# Substitutions in a minibinder against a Flavobacterium BACON domain protein

The target is a BACON domain-containing protein from Flavobacterium, and the sequence shown may be just one domain of it. The site is mainly a face of β-strands and neighboring loops, mixing exposed hydrophobic side chains with polar and charged ones.

Target sequence: MSKIRVYFTFLLIGFSIISCDRNEDGKADDDIKLSKKDIIMESSQSSYTVETRSTDYWLNEIFLDGKATDLSTINNLGKNWIVVHPEYQVERKEDGKKIVITMNKNNSNADRILMITLQHGNYFDGIRVTQKK

Starting minibinder, 76 residues: RLGFFQENLEILLNSVKRRYDEYLAAGPDDSDITEEDVAAFFAALEDPEDPENQEILYDFYAFLSNYRARRKLAQQ

Structure prediction before any mutation:
């Protein structure tokens, strides 16, 4: 029961403050600055590199077709890591400036969707990779 | 900010539910959320396409995601 009203009020007030009238040059609106968020990859094995102007974020989750990958074995809060999965690989390198996405060949009859969610404080963004069938 | 959440609503709804279950299982030492906060969260889940509810769901997702990050840092 302690801290009940303070936490709830803080969250609501925080969102109101964040919604100020500043235009897009305000850093409060985009704390990660991804060079690309929606990537279409062919069925064959290939890689794509996304750059970020900010490095002060961390990996939140990775989903393949909505199923979350277990990140317990890596330091996802760090600026250099690699996630290896049977169907893909995602690496953060160069002190957090690059995210390299590798999709293995799509042997299914459907497009595959890889979603990488990133976080800085209460700000979230992500990279969606659609790999054609 | 809500754009990311809206574009990925189904995936993020599943994540917030899973993260809430993880939060309960971890046995919070010092409750930072109230019974009123939890009631608002479950009410928002009943109509998640409503923008007002999405603000509540986003706040809860942010809380749970930061809680998980803090626990991981504490284990290092």
């Amino acid at each position: 029961m302690s801290k009940i009203r303070v936490y709830f009020t803080f969250l609501l007030i925080g969102f109101s403050i964040i919604s100020c009238d500043r235009n897009e040059d305000g850093k409060a609106d985009d704390d990660i600055k991804l060079s690309k968020k929606d990537i279409i990859m062919e069925s064959s094995q290939s890689s794509y590199t996304v750059e970020t102007r900010s490095t002060d974020y961390w990996l939140n989750e990775i989903f393949l077709d909505g199923k979350a990958t277990d990140l317990s074995t890596i330091n996802n809060l760090g600026k250099n890591w690699i996630v290896v999965h049977p169907e893909y690989q995602v690496e953060r390198k160069e002190d957090g400036k690059k995210i390299v996405i590798t999709m293995n060949k799509n042997n299914s009859n459907a497009d595959r969707i890889l979603m990488i969610t990133l976080q800085h404080g209460n700000y979230f963004d992500g990279i969606r990779v659609t790999q054609k069938k | 900010r809500l754009g990311f959440f809206q574009e990925n609503l189904e995936i993020l709804l599943n994540s917030v539910k899973r993260r809430y279950d993880e939060y309960l299982a971890a046995g919070p030492d010092d409750s930072d959320i109230t019974e009123e906060d939890v009631a608002a969260f479950f009410a928002a889940l009943e109509d998640p396409e409503d923008p007002e509810n999405q603000e509540i769901l986003y706040d809860f997702y942010a809380f749970l995601s930061n809680y998980r990050a803090r626990r991981k840092l504490a284990q290092q």

All structures and binding effects here are computed, not measured.

The binder initially meets the site with helices 1 and 3. Each round makes substitutions in the parent, the best design so far, and is compared with it. Residues belong to the binder unless marked as the target's.

## Round 1: E7R + Y61R

E7R + Y61R ranks far lower. In the parent, E7 only grazes target R128, while Y61 hydrogen-bonds to target N60 and E61 and rests against target F124. The variant cannot be placed reliably, so neither a lost aromatic ring nor added positive charge can be singled out.

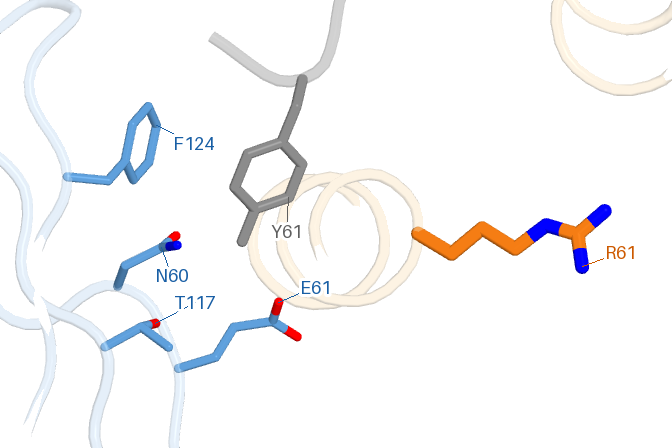
Y61R, laid onto the parent's pose, near target N60, E61, T117 and F124, with the old side chain gray, the new one orange and target residues blue. These views use one predicted model apiece and draw its polar contacts as dashes; only those that persist from model to model count as bonds in the text.

## Round 2: F63V

The predicted effect of F63V is negative. Binder F63 in helix 3 has no lasting target contact, and valine merely brushes target K3. The pose shifts, with F5 replacing F4 against target F124. The larger ring may help position the helices indirectly.

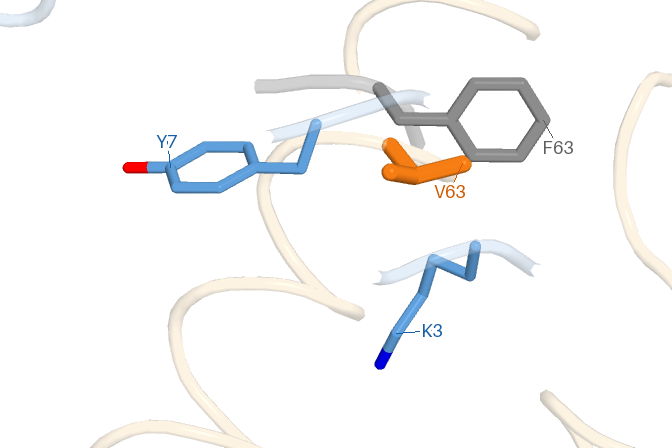
F63V with target K3 and Y7.

## Round 3: Y58F + A62Y

With Y58F + A62Y, the design ranks much lower. F58 still lies against target F124 but lacks the hydroxyl that bonded to the backbone of target N122. Y62 adds target G121 to alanine's contacts with target N122 and F124. The binder moves and N66 loses its hydrogen bonds to target G121 and N122, suggesting that tyrosine crowds this turn.

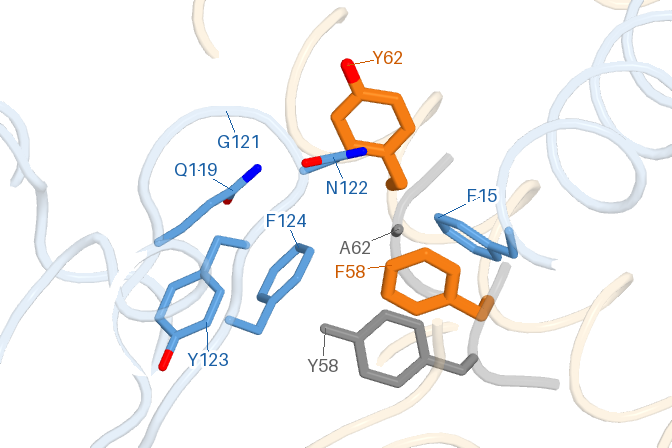
Y58F + A62Y with target Q119, G121, N122 and F124.

## Round 4: V16L + R19K

V16L + R19K ranks lower. Neither residue at position 16 in helix 1 holds a target contact. R19 hydrogen-bonds to target N60 and forms a salt bridge with target E61, whereas K19, in a different pose, keeps neither. Positive charge alone seems insufficient here.

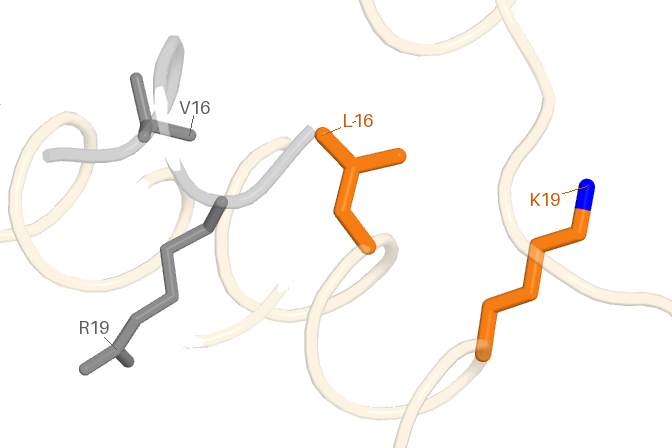
V16L + R19K, with the parent laid onto the new pose and no target residue near enough to draw.

## Round 5: Y58F + A69V

For Y58F + A69V the predicted effect is positive, and this design becomes the parent. F58 again gives up its hydrogen bond while staying against target F124. Alanine 69 touches only target W58, but valine also reaches target L77, plausibly filling that hydrophobic patch better. Neither substitution is tested alone, though tolerance of Y58F here points to A62Y as the likelier problem in round 3.

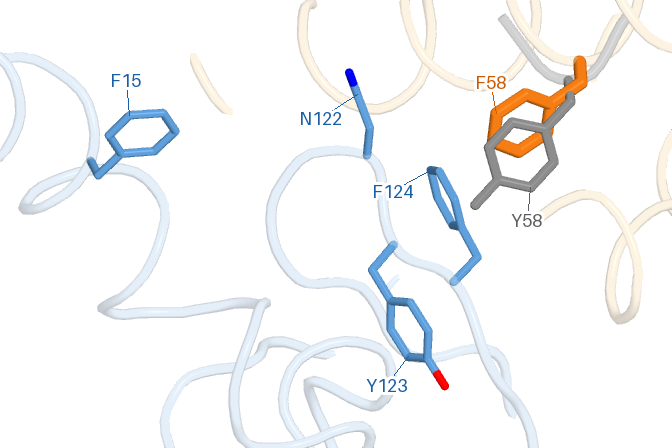
Y58F with target F15, N122, Y123 and F124.

## Round 6: S15A + A62E

S15A + A62E has a strongly negative predicted effect. Alanine 15 stays against target F63 but cannot make serine's hydrogen bond to target E61. E62 touches target N122 and puts a carboxylate beside the nonpolar ring of target F124. Either change could be costly, and the shifted pose also breaks the bond from N8 to target R128.

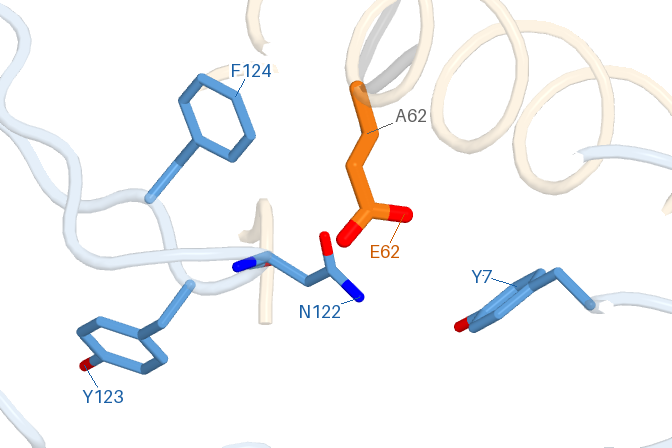
A62E near target N122, Y123 and F124, with the parent laid onto the new pose.

## Round 7: I11D + S15R

I11D + S15R ranks far below the parent. Aspartate, a poor partner for an aromatic surface, loses isoleucine's contact with target F63. R15 touches that ring but drops the hydrogen bond to target E61 without forming a salt bridge. As the binder moves, N8 loses target M115 and R128, and F4 leaves target F124.

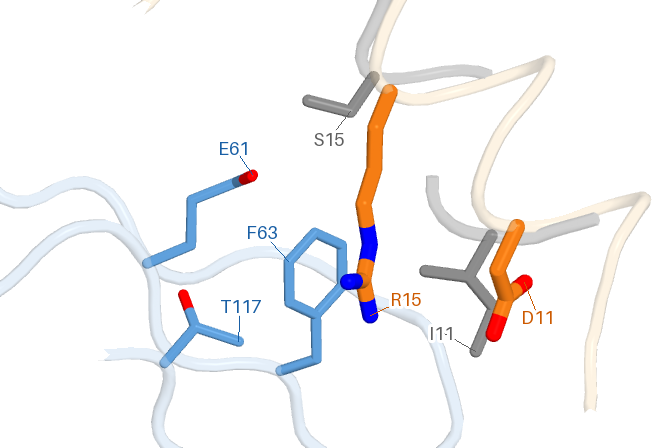
I11D + S15R near target E61, F63 and T117, with the parent laid onto the new pose.

## Round 8: I11M + R18M

The predicted effect of I11M + R18M is negative. M11 keeps target F63 and reaches target M115, which N8 stops touching. Uncharged M18 only skims target E61, and losing arginine's salt bridge there is a plausible cost.

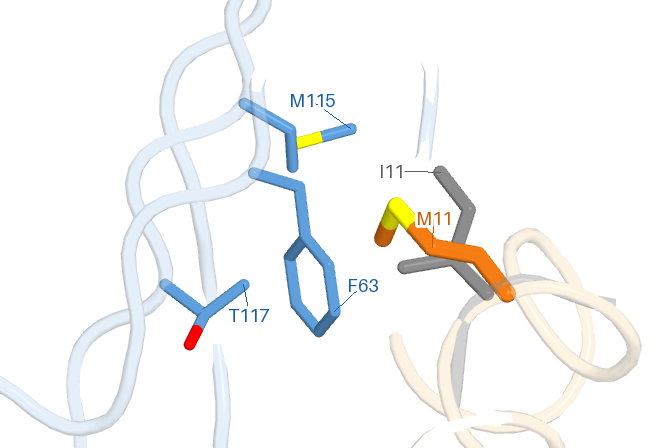
I11M near target F63, M115 and T117, with the parent laid onto the new pose.

## Round 9: N66D

On its own, N66D ranks far lower. Asparagine hydrogen-bonds to target Q119, N122 and the backbone of target G121, while aspartate only grazes target Y7 and Q119. The two side chains are similar in size, but aspartate is charged and cannot donate hydrogen bonds, which probably explains the loss of this network.

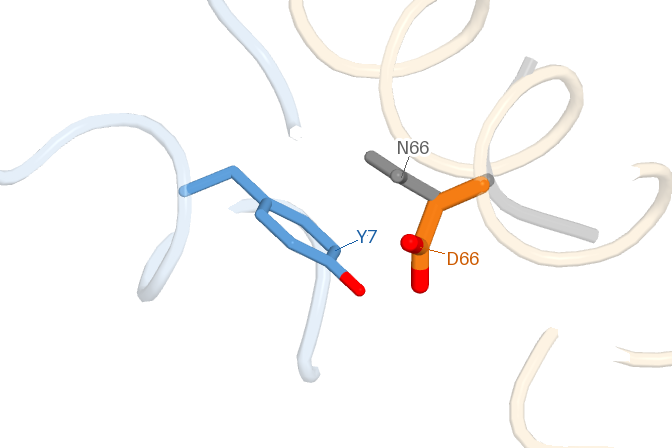
N66D with target Y7.

## Round 10: L12Q

L12Q ranks about level with the parent, which is kept. Leucine and glutamine both make only glancing contact with target F63 and T117, so this spot in helix 1 appears to tolerate a flexible polar side chain.

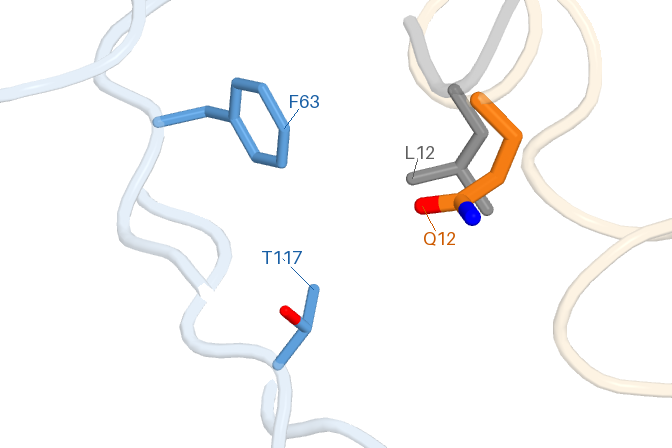
L12Q with target F63 and T117.

## Round 11: F42K

F42K ranks higher and is carried forward. Position 42 lies in helix 2, and neither residue has a persistent target contact. The interface contacts do not explain the gain.

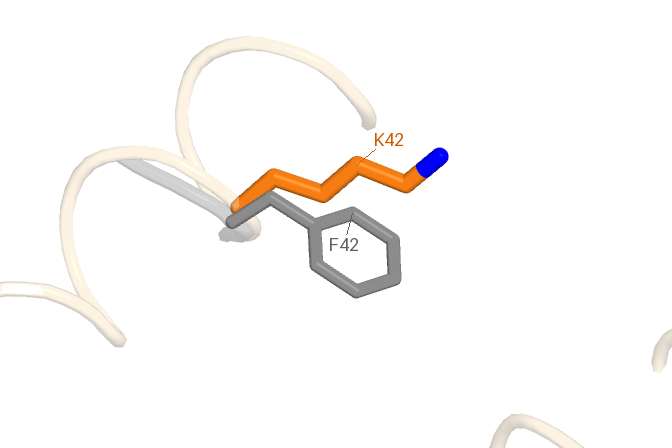
F42K, with no target residue near enough to draw.

## Round 12: S15Y

For S15Y, the predicted effect is negative. Tyrosine keeps serine's hydrogen bond to target E61 and adds packing against target E61 and F63. However, R18 loses its salt bridge to target E61 and R19 its hydrogen bond to target N60. Although R68 gains a salt bridge to target E61, the bulky ring seems to disturb more than it adds.

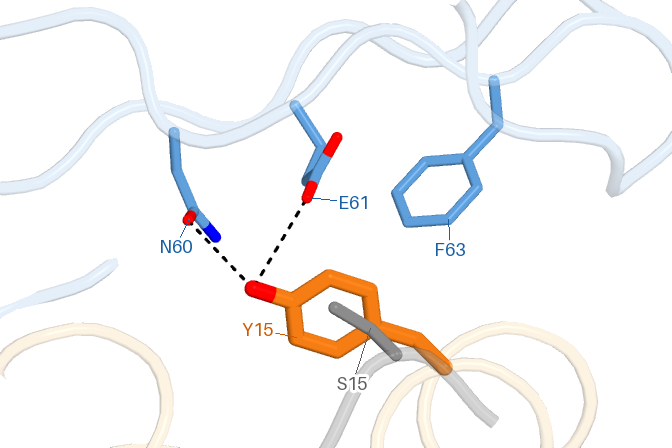
S15Y with target N60, E61 and F63.

## Round 13: L12F

L12F ranks below the parent. Here the parent's L12 rests against target F63, but phenylalanine makes no lasting contact and the pose shifts. Since glutamine is tolerated, the difficulty may be the ring's rigid bulk.

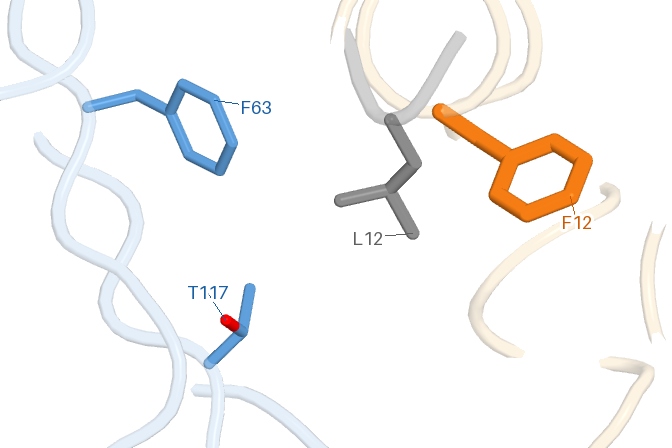
L12F with target F63 and T117.

## Round 14: I11W

The design with I11W ranks lower. Tryptophan keeps isoleucine's contact with target F63 and spreads onto target D65, G66, I113 and M115. The contacts do not account for the drop, but they show that touching more surface need not improve predicted binding.

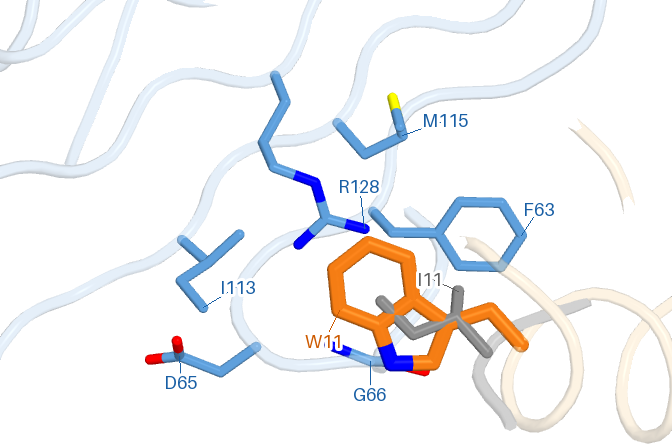
I11W with target F63, D65, G66, I113 and M115.

## Round 15: V16L + R19Y

V16L + R19Y has a positive predicted effect and becomes the parent. Position 16 remains out of contact. Y19 gives up arginine's salt bridge but hydrogen-bonds to target N60 and E61 while packing against the latter. In the shifted pose, D37 and F60 meet target I4. V16L also appears in round 4, so the contrast suggests that position 19 makes the difference, although the parents differ.

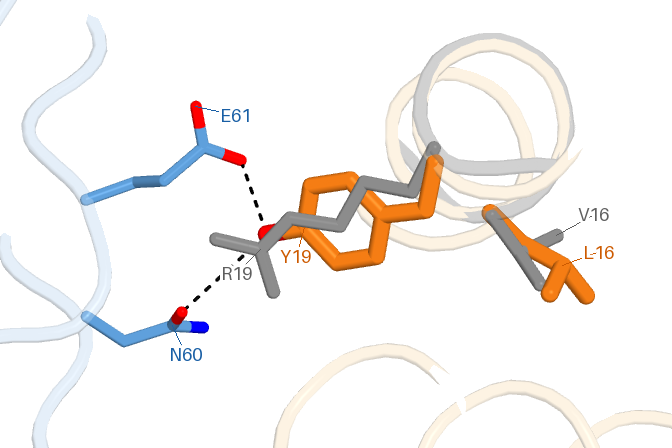
V16L + R19Y near target N60 and E61, with the parent laid onto the new pose.

## Round 16: N8G + A62S

N8G + A62S ranks lower. Glycine loses asparagine's packing on target M115 and hydrogen bond to target R128, and it also tends to destabilize helices. S62 stays against target F124 and gains a hydrogen bond to target N122. The lost N8 contacts are a likely cost, but serine's share is unresolved.

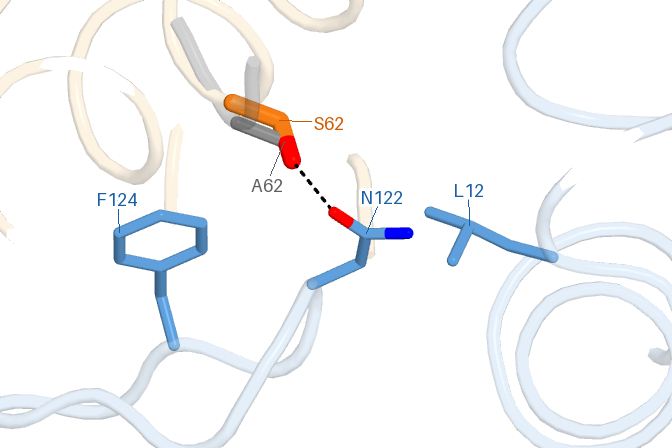
A62S with target L12, N122 and F124.

## Round 17: N8R

The predicted effect of N8R is negative. Arginine retains contact with target M115 and gains a salt bridge with target D38. It also replaces the hydrogen bond to target R128 with a close approach of two positive charges, and F4 loses target F124. As with glycine, the missing bond may matter, here compounded by repulsion.

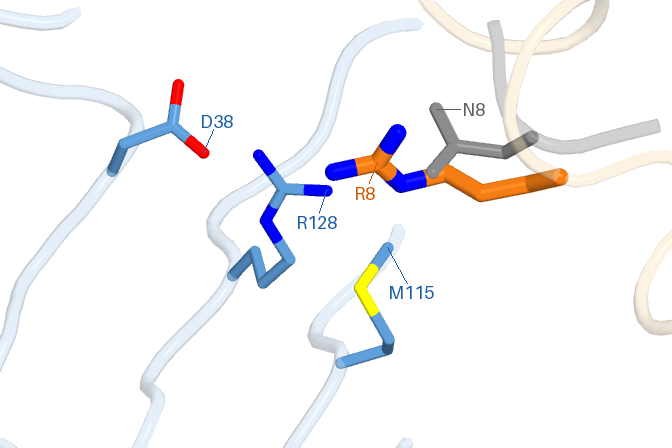
N8R with target D38, M115 and R128.

## The final design

The best design comes from round 15 and carries V16L + R19Y + F42K + Y58F + A69V. It ranks far higher than the start, and its interface is predicted with confidence.

Final sequence: RLGFFQENLEILLNSLKRYYDEYLAAGPDDSDITEEDVAAFKAALEDPEDPENQEILFDFYAFLSNYRVRRKLAQQ

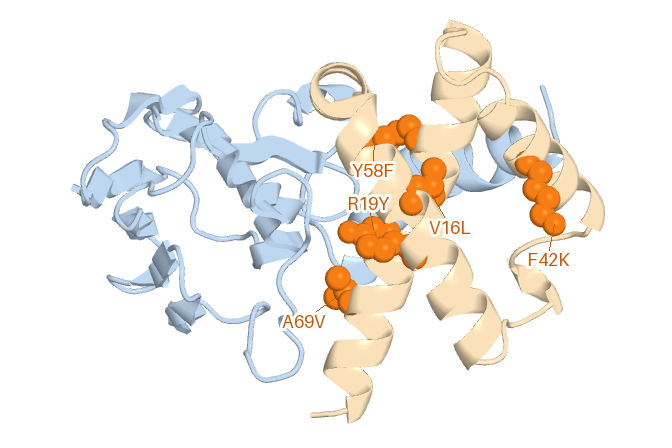
The final complex, with the target pale blue, the binder pale orange and side chains that differ from the start as orange spheres.

## What the predictions favor

Along helix 1, F4 covers the target strands around T117 and F124. The predictions favor a neutral hydrogen-bonding asparagine at position 8, facing target R128, and a medium-sized hydrophobic isoleucine at 11, against target F63. Target E61 is best met by a small S15, a positively charged R18 and Y19, whose hydroxyl-bearing side chain also bonds to target N60.

Along helix 3, aromatic F58 and Y61 and the small A62 and S65 surround target F124. Position 66 needs asparagine's amide for target Q119, G121 and N122. Hydrophobic V69 suits target W58 and L77, with K72 and L73 holding the adjacent loop. D37, D59 and F60 add contacts with target I4 or F8.

The predictions argue against large rings at positions 11, 12 and 15, arginine at 8, aspartate at 66 and valine at 63. Lysine at 19 and every replacement of A62 also rank lower, though only in paired substitutions. Overall, extra contacts seem to help only when the main polar network survives.